The starting design is a 63-residue minibinder with two helices joined by a loop. Its target is a DUF1579 domain-containing protein from Gammaproteobacteria, possibly just one domain of it.

Target: MSTTPASADDPKTPPTRPVPCSAAEHRQFDFWLGEWQVFDPAGKSVGQSRIESVLNGCVLAEHWTSGGNPPGAGDGKSFNLYNAQTGQWEQFWVDAQGTRLVLNGNFAAGSMVLSGQQPKPDAKTGIAQRERITWTPNADGSVRQLWESSVDDGKTWTIAFDGQYRRKAKP

Starting design: GPSPMSRAELKAMKKKLNRMIDTLEEKIEIAFMANDMATELKNLAKKYNVILMLKKVNERLAQ

A model of the two together, with the target as the first chain:
Amino acid sequence: MSTTPASADDPKTPPTRPVPCSAAEHRQFDFWLGEWQVFDPAGKSVGQSRIESVLNGCVLAEHWTSGGNPPGAGDGKSFNLYNAQTGQWEQFWVDAQGTRLVLNGNFAAGSMVLSGQQPKPDAKTGIAQRERITWTPNADGSVRQLWESSVDDGKTWTIAFDGQYRRKAKP
Amino acid sequence: GPSPMSRAELKAMKKKLNRMIDTLEEKIEIAFMANDMATELKNLAKKYNVILMLKKVNERLAQ
């Protein structure tokens, strides 16, 4: 009756354990992974972005390169993760102007919607600016990023940026 | 009836819209540096509307 096989301690049968970040929610932003050229609605290129999966697939890292001048001044980076403890997606953005933006939200109805508040209130009103960004994957593989801002505590929203992400042609 | 815009008129309009965008971008930068978020957003909204007009001009020029 000596059987050694199928033990979790057998080196040739690896132990069964959960894969980190394997729940379906962690894949909800994967449509944004890739290398992108980004255009405004009139077809002008406004920048490039590389979105990569890092840290065991638990985080999407964004590397934004602005098409504006001087080169580098509009650049930014973010980390994006699904926080299973809160049930929300989170983004931490930093940029070459030394600003920081923290966003949270969820994927729903075919789009990722993240929102937050600028840390510095408006100089004239004293009201903190609210931000809302919506990423929508399109059937052709492109992604729309719609950035809206509010200076009246969410009563009205102004489009600050409307970008069409198109995958870069491979070299 | 009235004629549609000529290609030359569309190209002139495109140039005008691009100059308007340049002016609005300067106003946006000034408002940003002053931490004047309401003025910044007002000019961003104007810029977005000009971009939509430019989109239509570009579509007609592509026909």

The second helix lies across the target's strands, with binder Leu41, Leu44 and Tyr48 against target residues between Ser149 and Asp162. Its near end meets the target loop around Asp122, and its far end meets target Pro41 and Ala42.

Nothing here comes from binding measurements; every structure and effect is predicted. Each step alters the parent, the best binder so far, and the contact partners named are target residues.

## Step 1: Met37His

Met37 packs against target Asp122 and Gln129 at the start of the second helix. Upon Met37His, the complex is predicted to form more readily. Histidine keeps both contacts, reaches Pro121, and adds hydrogen bonds to Gln129 and the Lys120 backbone, plus one through its own backbone to Asp122. A ring that can hydrogen-bond probably suits this polar loop better than methionine. This variant becomes the parent.

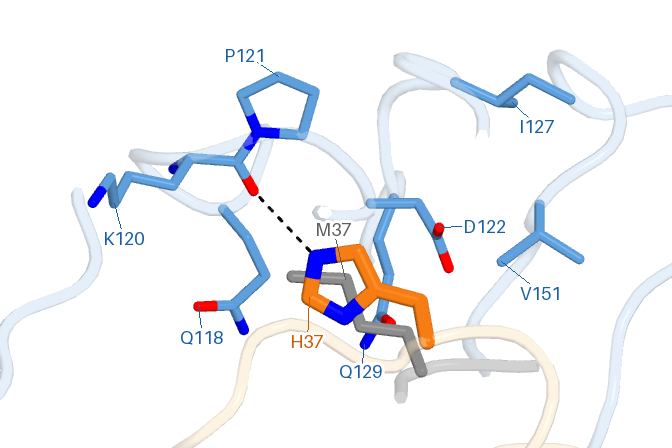
Met37His near target Lys120, Pro121, Asp122 and Gln129, with the old side chain gray, the new one orange and target residues blue. The close-ups each come from a single predicted structure, whose polar contacts are dashed; a bond that most other predictions lack is treated as absent in the text.

## Step 2: Phe32Pro

Phe32, in the first helix, rests on target Thr99 and Gln118. With Phe32Pro, the modelled complex seems far more loosely bound. No reliable pose emerges. Proline removes the aromatic surface and probably disturbs the helix too.

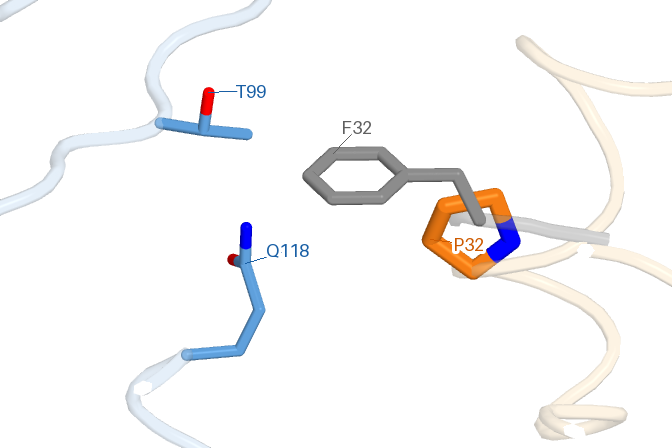
Phe32Pro on the parent's pose, beside target Thr99 and Gln118.

## Step 3: Lys55Arg

Lys55 lies against target Pro41 and Ala42. Lys55Arg leaves an about equally good predicted binder. Arginine keeps both contacts, plausibly because it also has a long, flexible stem and a charged tip. The parent keeps lysine.

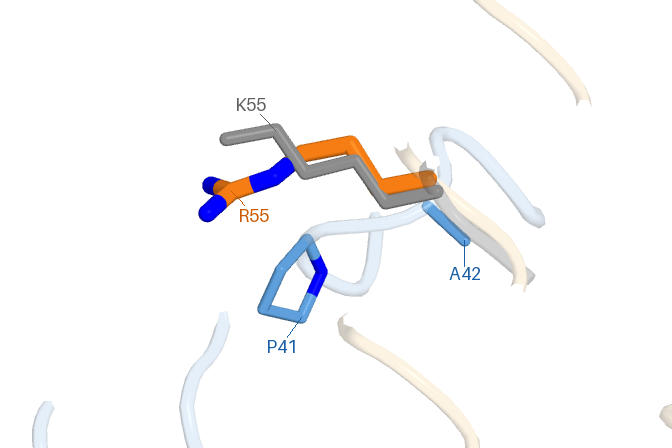
Lys55Arg beside target Pro41 and Ala42.

## Step 4: Lys55Leu

Leucine now replaces the same lysine over Pro41 and Ala42. Upon Lys55Leu, the complex is expected to form much less readily. The binder has no convincing placement. Although its neighbours are nonpolar, this position seems to need length, positive charge or both.

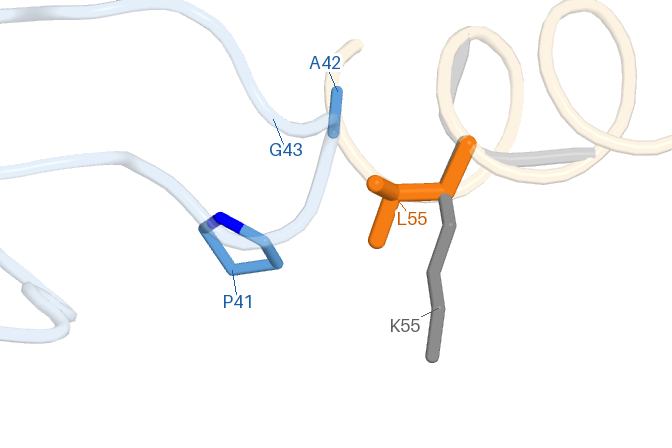
Lys55Leu on the parent's pose, near target Pro41, Ala42 and Gly43.

## Step 5: Tyr48Phe

Tyr48 packs against target Ile159 and Asp162 and hydrogen-bonds to the latter. With Tyr48Phe, predicted binding seems far looser. The pose becomes uncertain. Only the hydroxyl is removed, which suggests that its hydrogen bond anchors the helix.

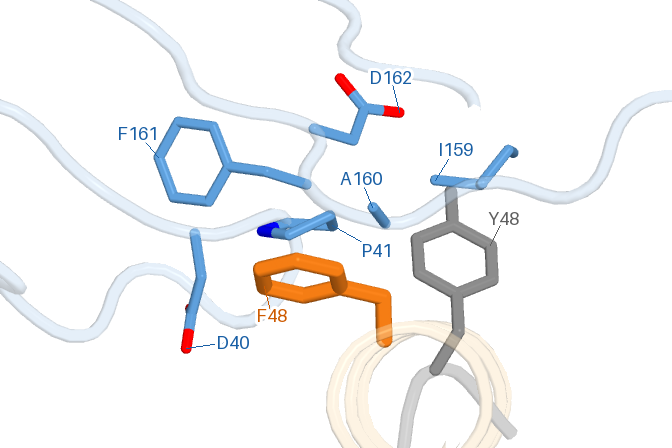
Tyr48Phe near target Pro41, Ile159 and Asp162.

## Step 6: Asn35Met/Lys55Leu

Asn35, in the binder's loop, touches target Lys120 and shares a backbone hydrogen bond with Ala123; Lys55 covers Pro41 and Ala42. Asn35Met/Lys55Leu leaves a much weaker predicted binder. No dependable pose appears. Lys55Leu does this alone, so we learn little about methionine at 35.

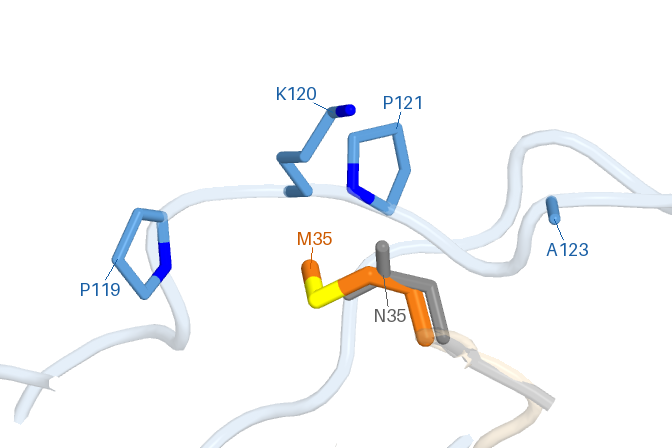
Asn35Met on the parent's pose, near target Lys120, Pro121 and Ala123.

## Step 7: Tyr48Trp

Tryptophan takes the place of the tyrosine against Ile159 and Asp162. Upon Tyr48Trp, the modelled complex forms about as readily. The larger ring contacts Pro41 and Ile159 through Asp162, and its hydrogen bond goes to the Ala160 backbone. Unlike phenylalanine, tyrosine and tryptophan both combine a ring with a hydrogen-bond donor, which may be what matters. Tyr48 stays.

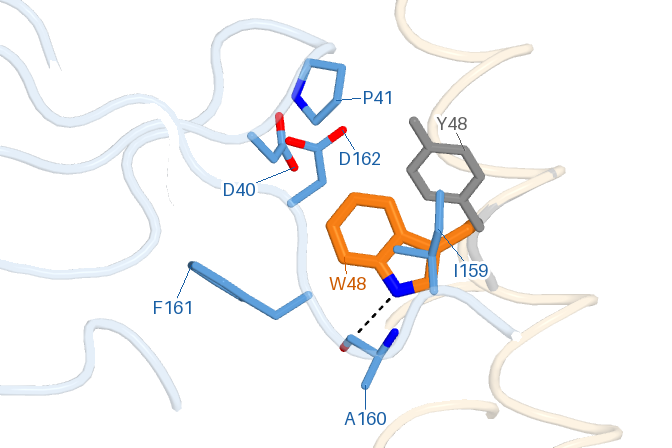
Tyr48Trp near target Pro41, Ile159, Ala160 and Asp162.

## Step 8: Glu29Asp/Leu44Tyr

Glu29, in the first helix, grazes target Gln97, while Leu44 sits on Ala160. With Glu29Asp/Leu44Tyr, the computed complex seems about as tightly bound. Aspartate makes no lasting contact, and tyrosine still covers Ala160. There appears to be room for a ring over this small residue, but neither substitution is kept.

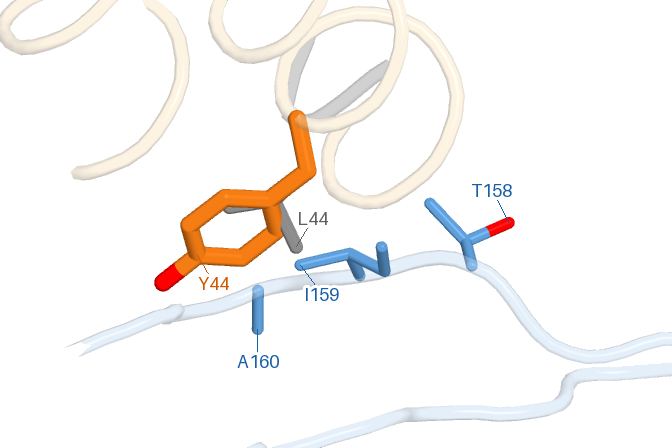
Leu44Tyr beside target Thr158, Ile159 and Ala160.

## Step 9: Leu41Asn/Asn58Ser

Leu41 packs against target Ser149, Ser150, Val151 and Thr158, and Asn58 hydrogen-bonds to the Ala42 backbone. Leu41Asn/Asn58Ser leaves a far weaker binder in prediction. Its placement is unresolved. Asparagine may spoil the central nonpolar packing, and serine may be too short to reach Ala42; their effects cannot be separated.

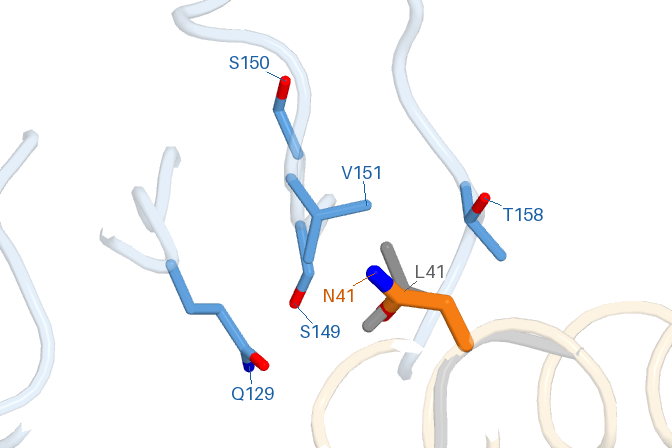
Leu41Asn on the parent's pose, near target Ser149, Val151 and Thr158.

## Step 10: Ala45Trp

Ala45, in the second helix, only brushes target Thr158. Upon Ala45Trp, the complex is predicted to form far less readily. No clear pose is found. Tryptophan probably cannot fit where the helix passes close to the strand.

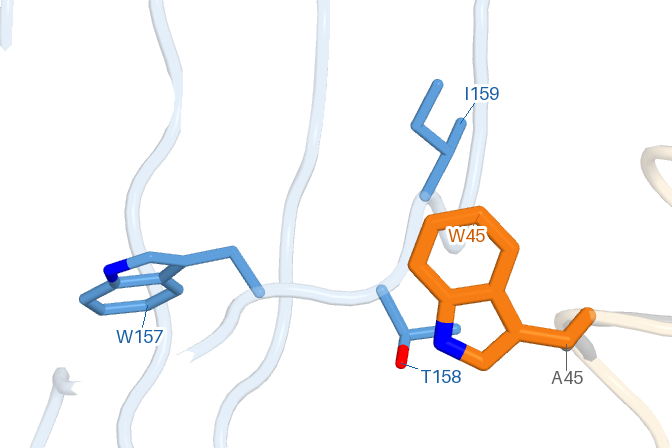
Ala45Trp on the parent's pose, near target Trp157, Thr158 and Ile159.

## Step 11: Leu54Phe

Leu54 rests on target Ala42. With Leu54Phe, the modelled complex seems much more loosely bound. Phenylalanine still touches Ala42, while binder Ile51 gains Asp40 and His37 loses Pro121. The ring may nudge the helix, but these small changes do not explain so large an effect.

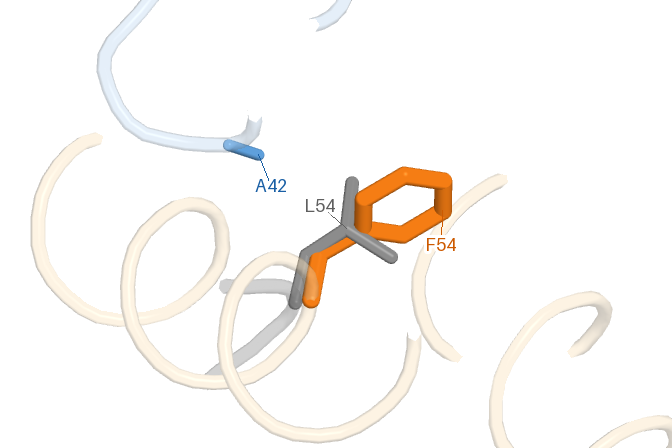
Leu54Phe beside target Ala42.

## Step 12: Leu44Arg/Ile51Val

Leu44 covers target Ala160, and Ile51 touches Pro41. Leu44Arg/Ile51Val leaves a much weaker predicted binder. Arginine stays on Ala160, valine contacts Asp40 through Ala42, and binder Glu25 gains a salt bridge to target Lys44. However, binder His37 loses Pro121 and its bond to Lys120, and Phe32 trades Thr99 for Gln97. Those losses may outweigh the gains, and either substitution could be responsible.

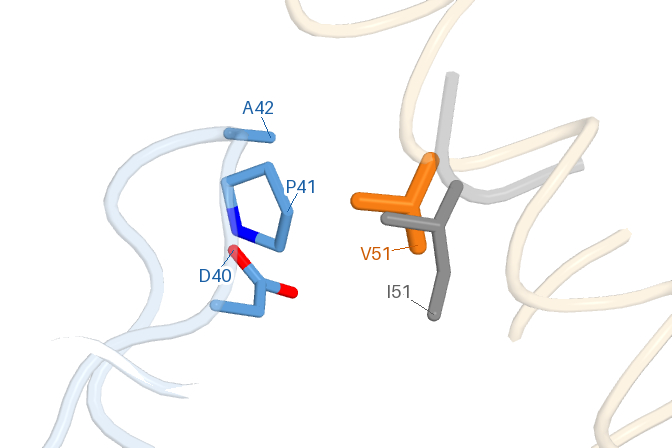
Ile51Val beside target Asp40, Pro41 and Ala42.

## Step 13: Phe32Met/Tyr48Phe

Phe32 contacts target Thr99 and Gln118, and Tyr48 contacts Ile159 and Asp162. Upon Phe32Met/Tyr48Phe, the complex is expected to form much less readily. The pose is unreliable. Losing the Tyr48 hydroxyl is enough for that, so the effect of Phe32Met remains unknown.

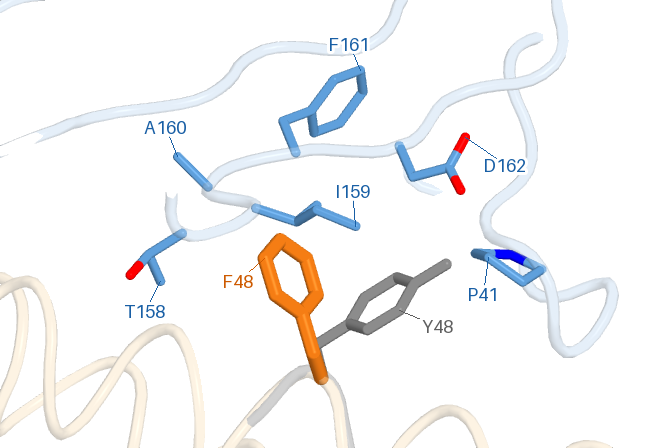
Tyr48Phe on the parent's pose, near target Ile159, Ala160 and Asp162.

## Step 14: Leu44Ile

The leucine on target Ala160 is exchanged for its isomer. With Leu44Ile, predicted binding seems far looser. Isoleucine still touches Ala160, but the binder shifts: Asn35 loses Lys120 and Ala123, and Phe32 slips from Thr99 to Gln97. Branching next to the backbone, which leucine and tyrosine lack, may keep the helix from seating well.

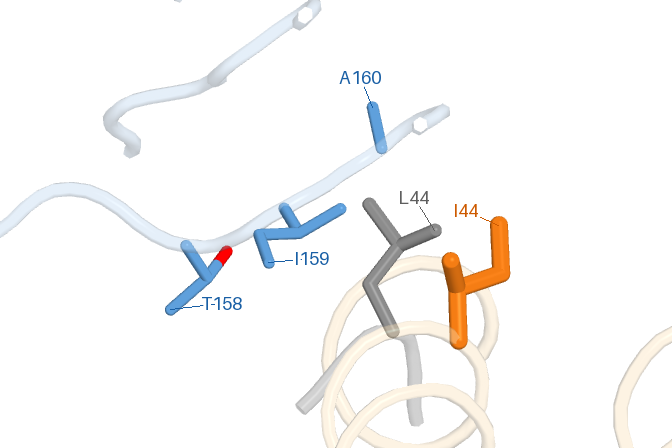
Leu44Ile beside target Thr158, Ile159 and Ala160.

## Step 15: His37Tyr/Tyr48Arg

His37 hydrogen-bonds to target Lys120, Asp122 and Gln129, and Tyr48 to Asp162. His37Tyr/Tyr48Arg leaves a far weaker binder in the model. No settled pose results. Arginine could in principle pair with Asp162, but it lacks the aromatic ring. With two contact sites changed together, the cause remains open.

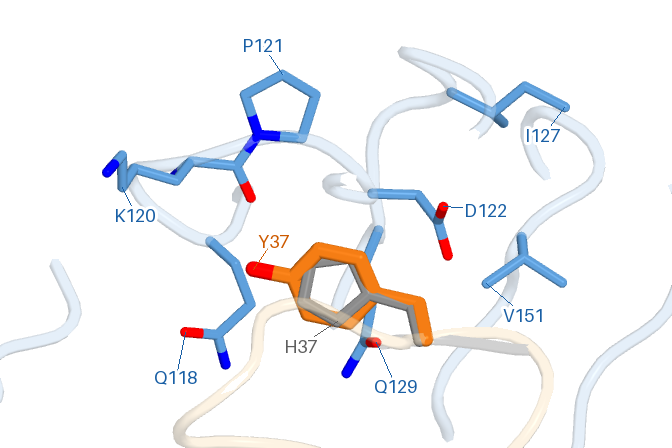
His37Tyr on the parent's pose, near target Lys120, Pro121, Asp122 and Gln129.

## Step 16: Ala34Gly/Glu40Gly

Ala34 and Glu40, in the helices flanking the binder's loop, lightly touch target Ala123 and Gln129 respectively. Upon Ala34Gly/Glu40Gly, the complex is predicted to form far less readily. The binder finds no definite position. Little direct contact is at stake, so the glycines more likely loosen the helices that present the loop.

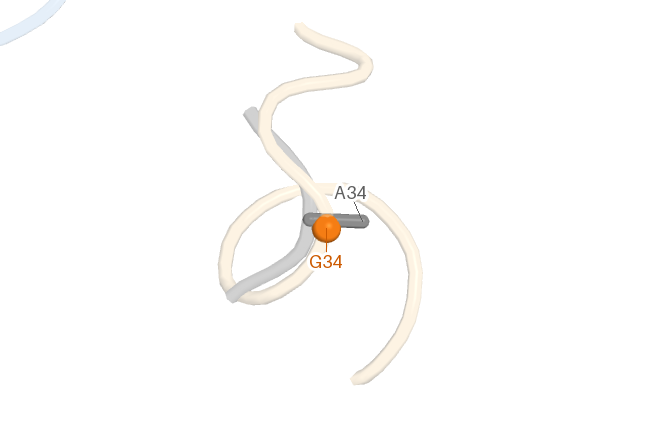
Ala34Gly on the parent's pose, with no target residue near enough to draw.

## Step 17: Asn35Arg/His37Tyr

Asn35 meets target Lys120 and Ala123, while His37 lies against Lys120 through Asp122 and Gln129. With Asn35Arg/His37Tyr, the modelled complex seems more tightly bound. Arginine keeps the old contacts, packs against Ala123 and adds a hydrogen bond to the Pro121 backbone. Tyrosine reaches Gln118 and keeps the bonds to Lys120 and Asp122, though the bond to Gln129 is lost, as is that of binder Ala38 to Asp122.

The pair probably wraps the target loop more fully, but neither substitution can be credited alone. Since tyrosine is accommodated here, Tyr48Arg becomes the likelier cause in step 15. This variant becomes the parent.

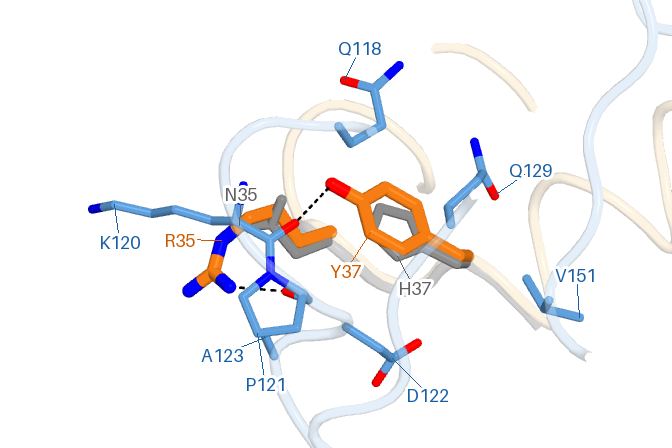
Asn35Arg/His37Tyr near target Gln118, Lys120, Pro121, Asp122, Ala123 and Gln129.

## The resulting design

The best design carries Asn35Arg/Met37Tyr relative to the start. It is predicted to bind far better, and its interface is modelled with confidence.

Final design: GPSPMSRAELKAMKKKLNRMIDTLEEKIEIAFMARDYATELKNLAKKYNVILMLKKVNERLAQ

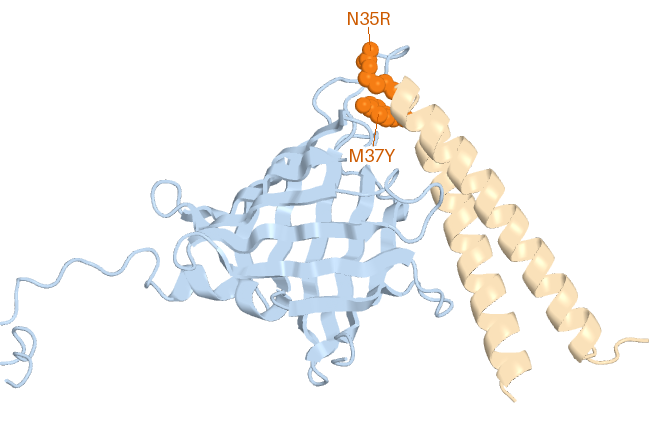
The whole final complex, with the target pale blue, the binder pale orange and the side chains that differ from the start as orange spheres.

## What this target wants

The predictions favor a binder that grips the target loop from Lys120 to Ala123, largely through its backbone. A ring that can hydrogen-bond suits binder position 37, and the best combination is Tyr37 with Arg35. Nearby, Phe32 supplies packing against target Thr99 and Gln118.

Along the strands, they favor an aromatic hydrogen-bond donor at 48, tyrosine or tryptophan, with leucine or possibly tyrosine at 44 and a small residue at 45. Leu41 is worth keeping, although it is never changed alone. Against target Pro41 and Ala42, they favor leucine at 54 and lysine or arginine at 55, with Ile51 and Asn58 retained.

They argue against proline or paired glycines in the helices near the loop, isoleucine at 44, large rings at 45 or 54, phenylalanine at 48 and leucine at 55. Even a substitution that looks conservative can cost this interface its predicted fit.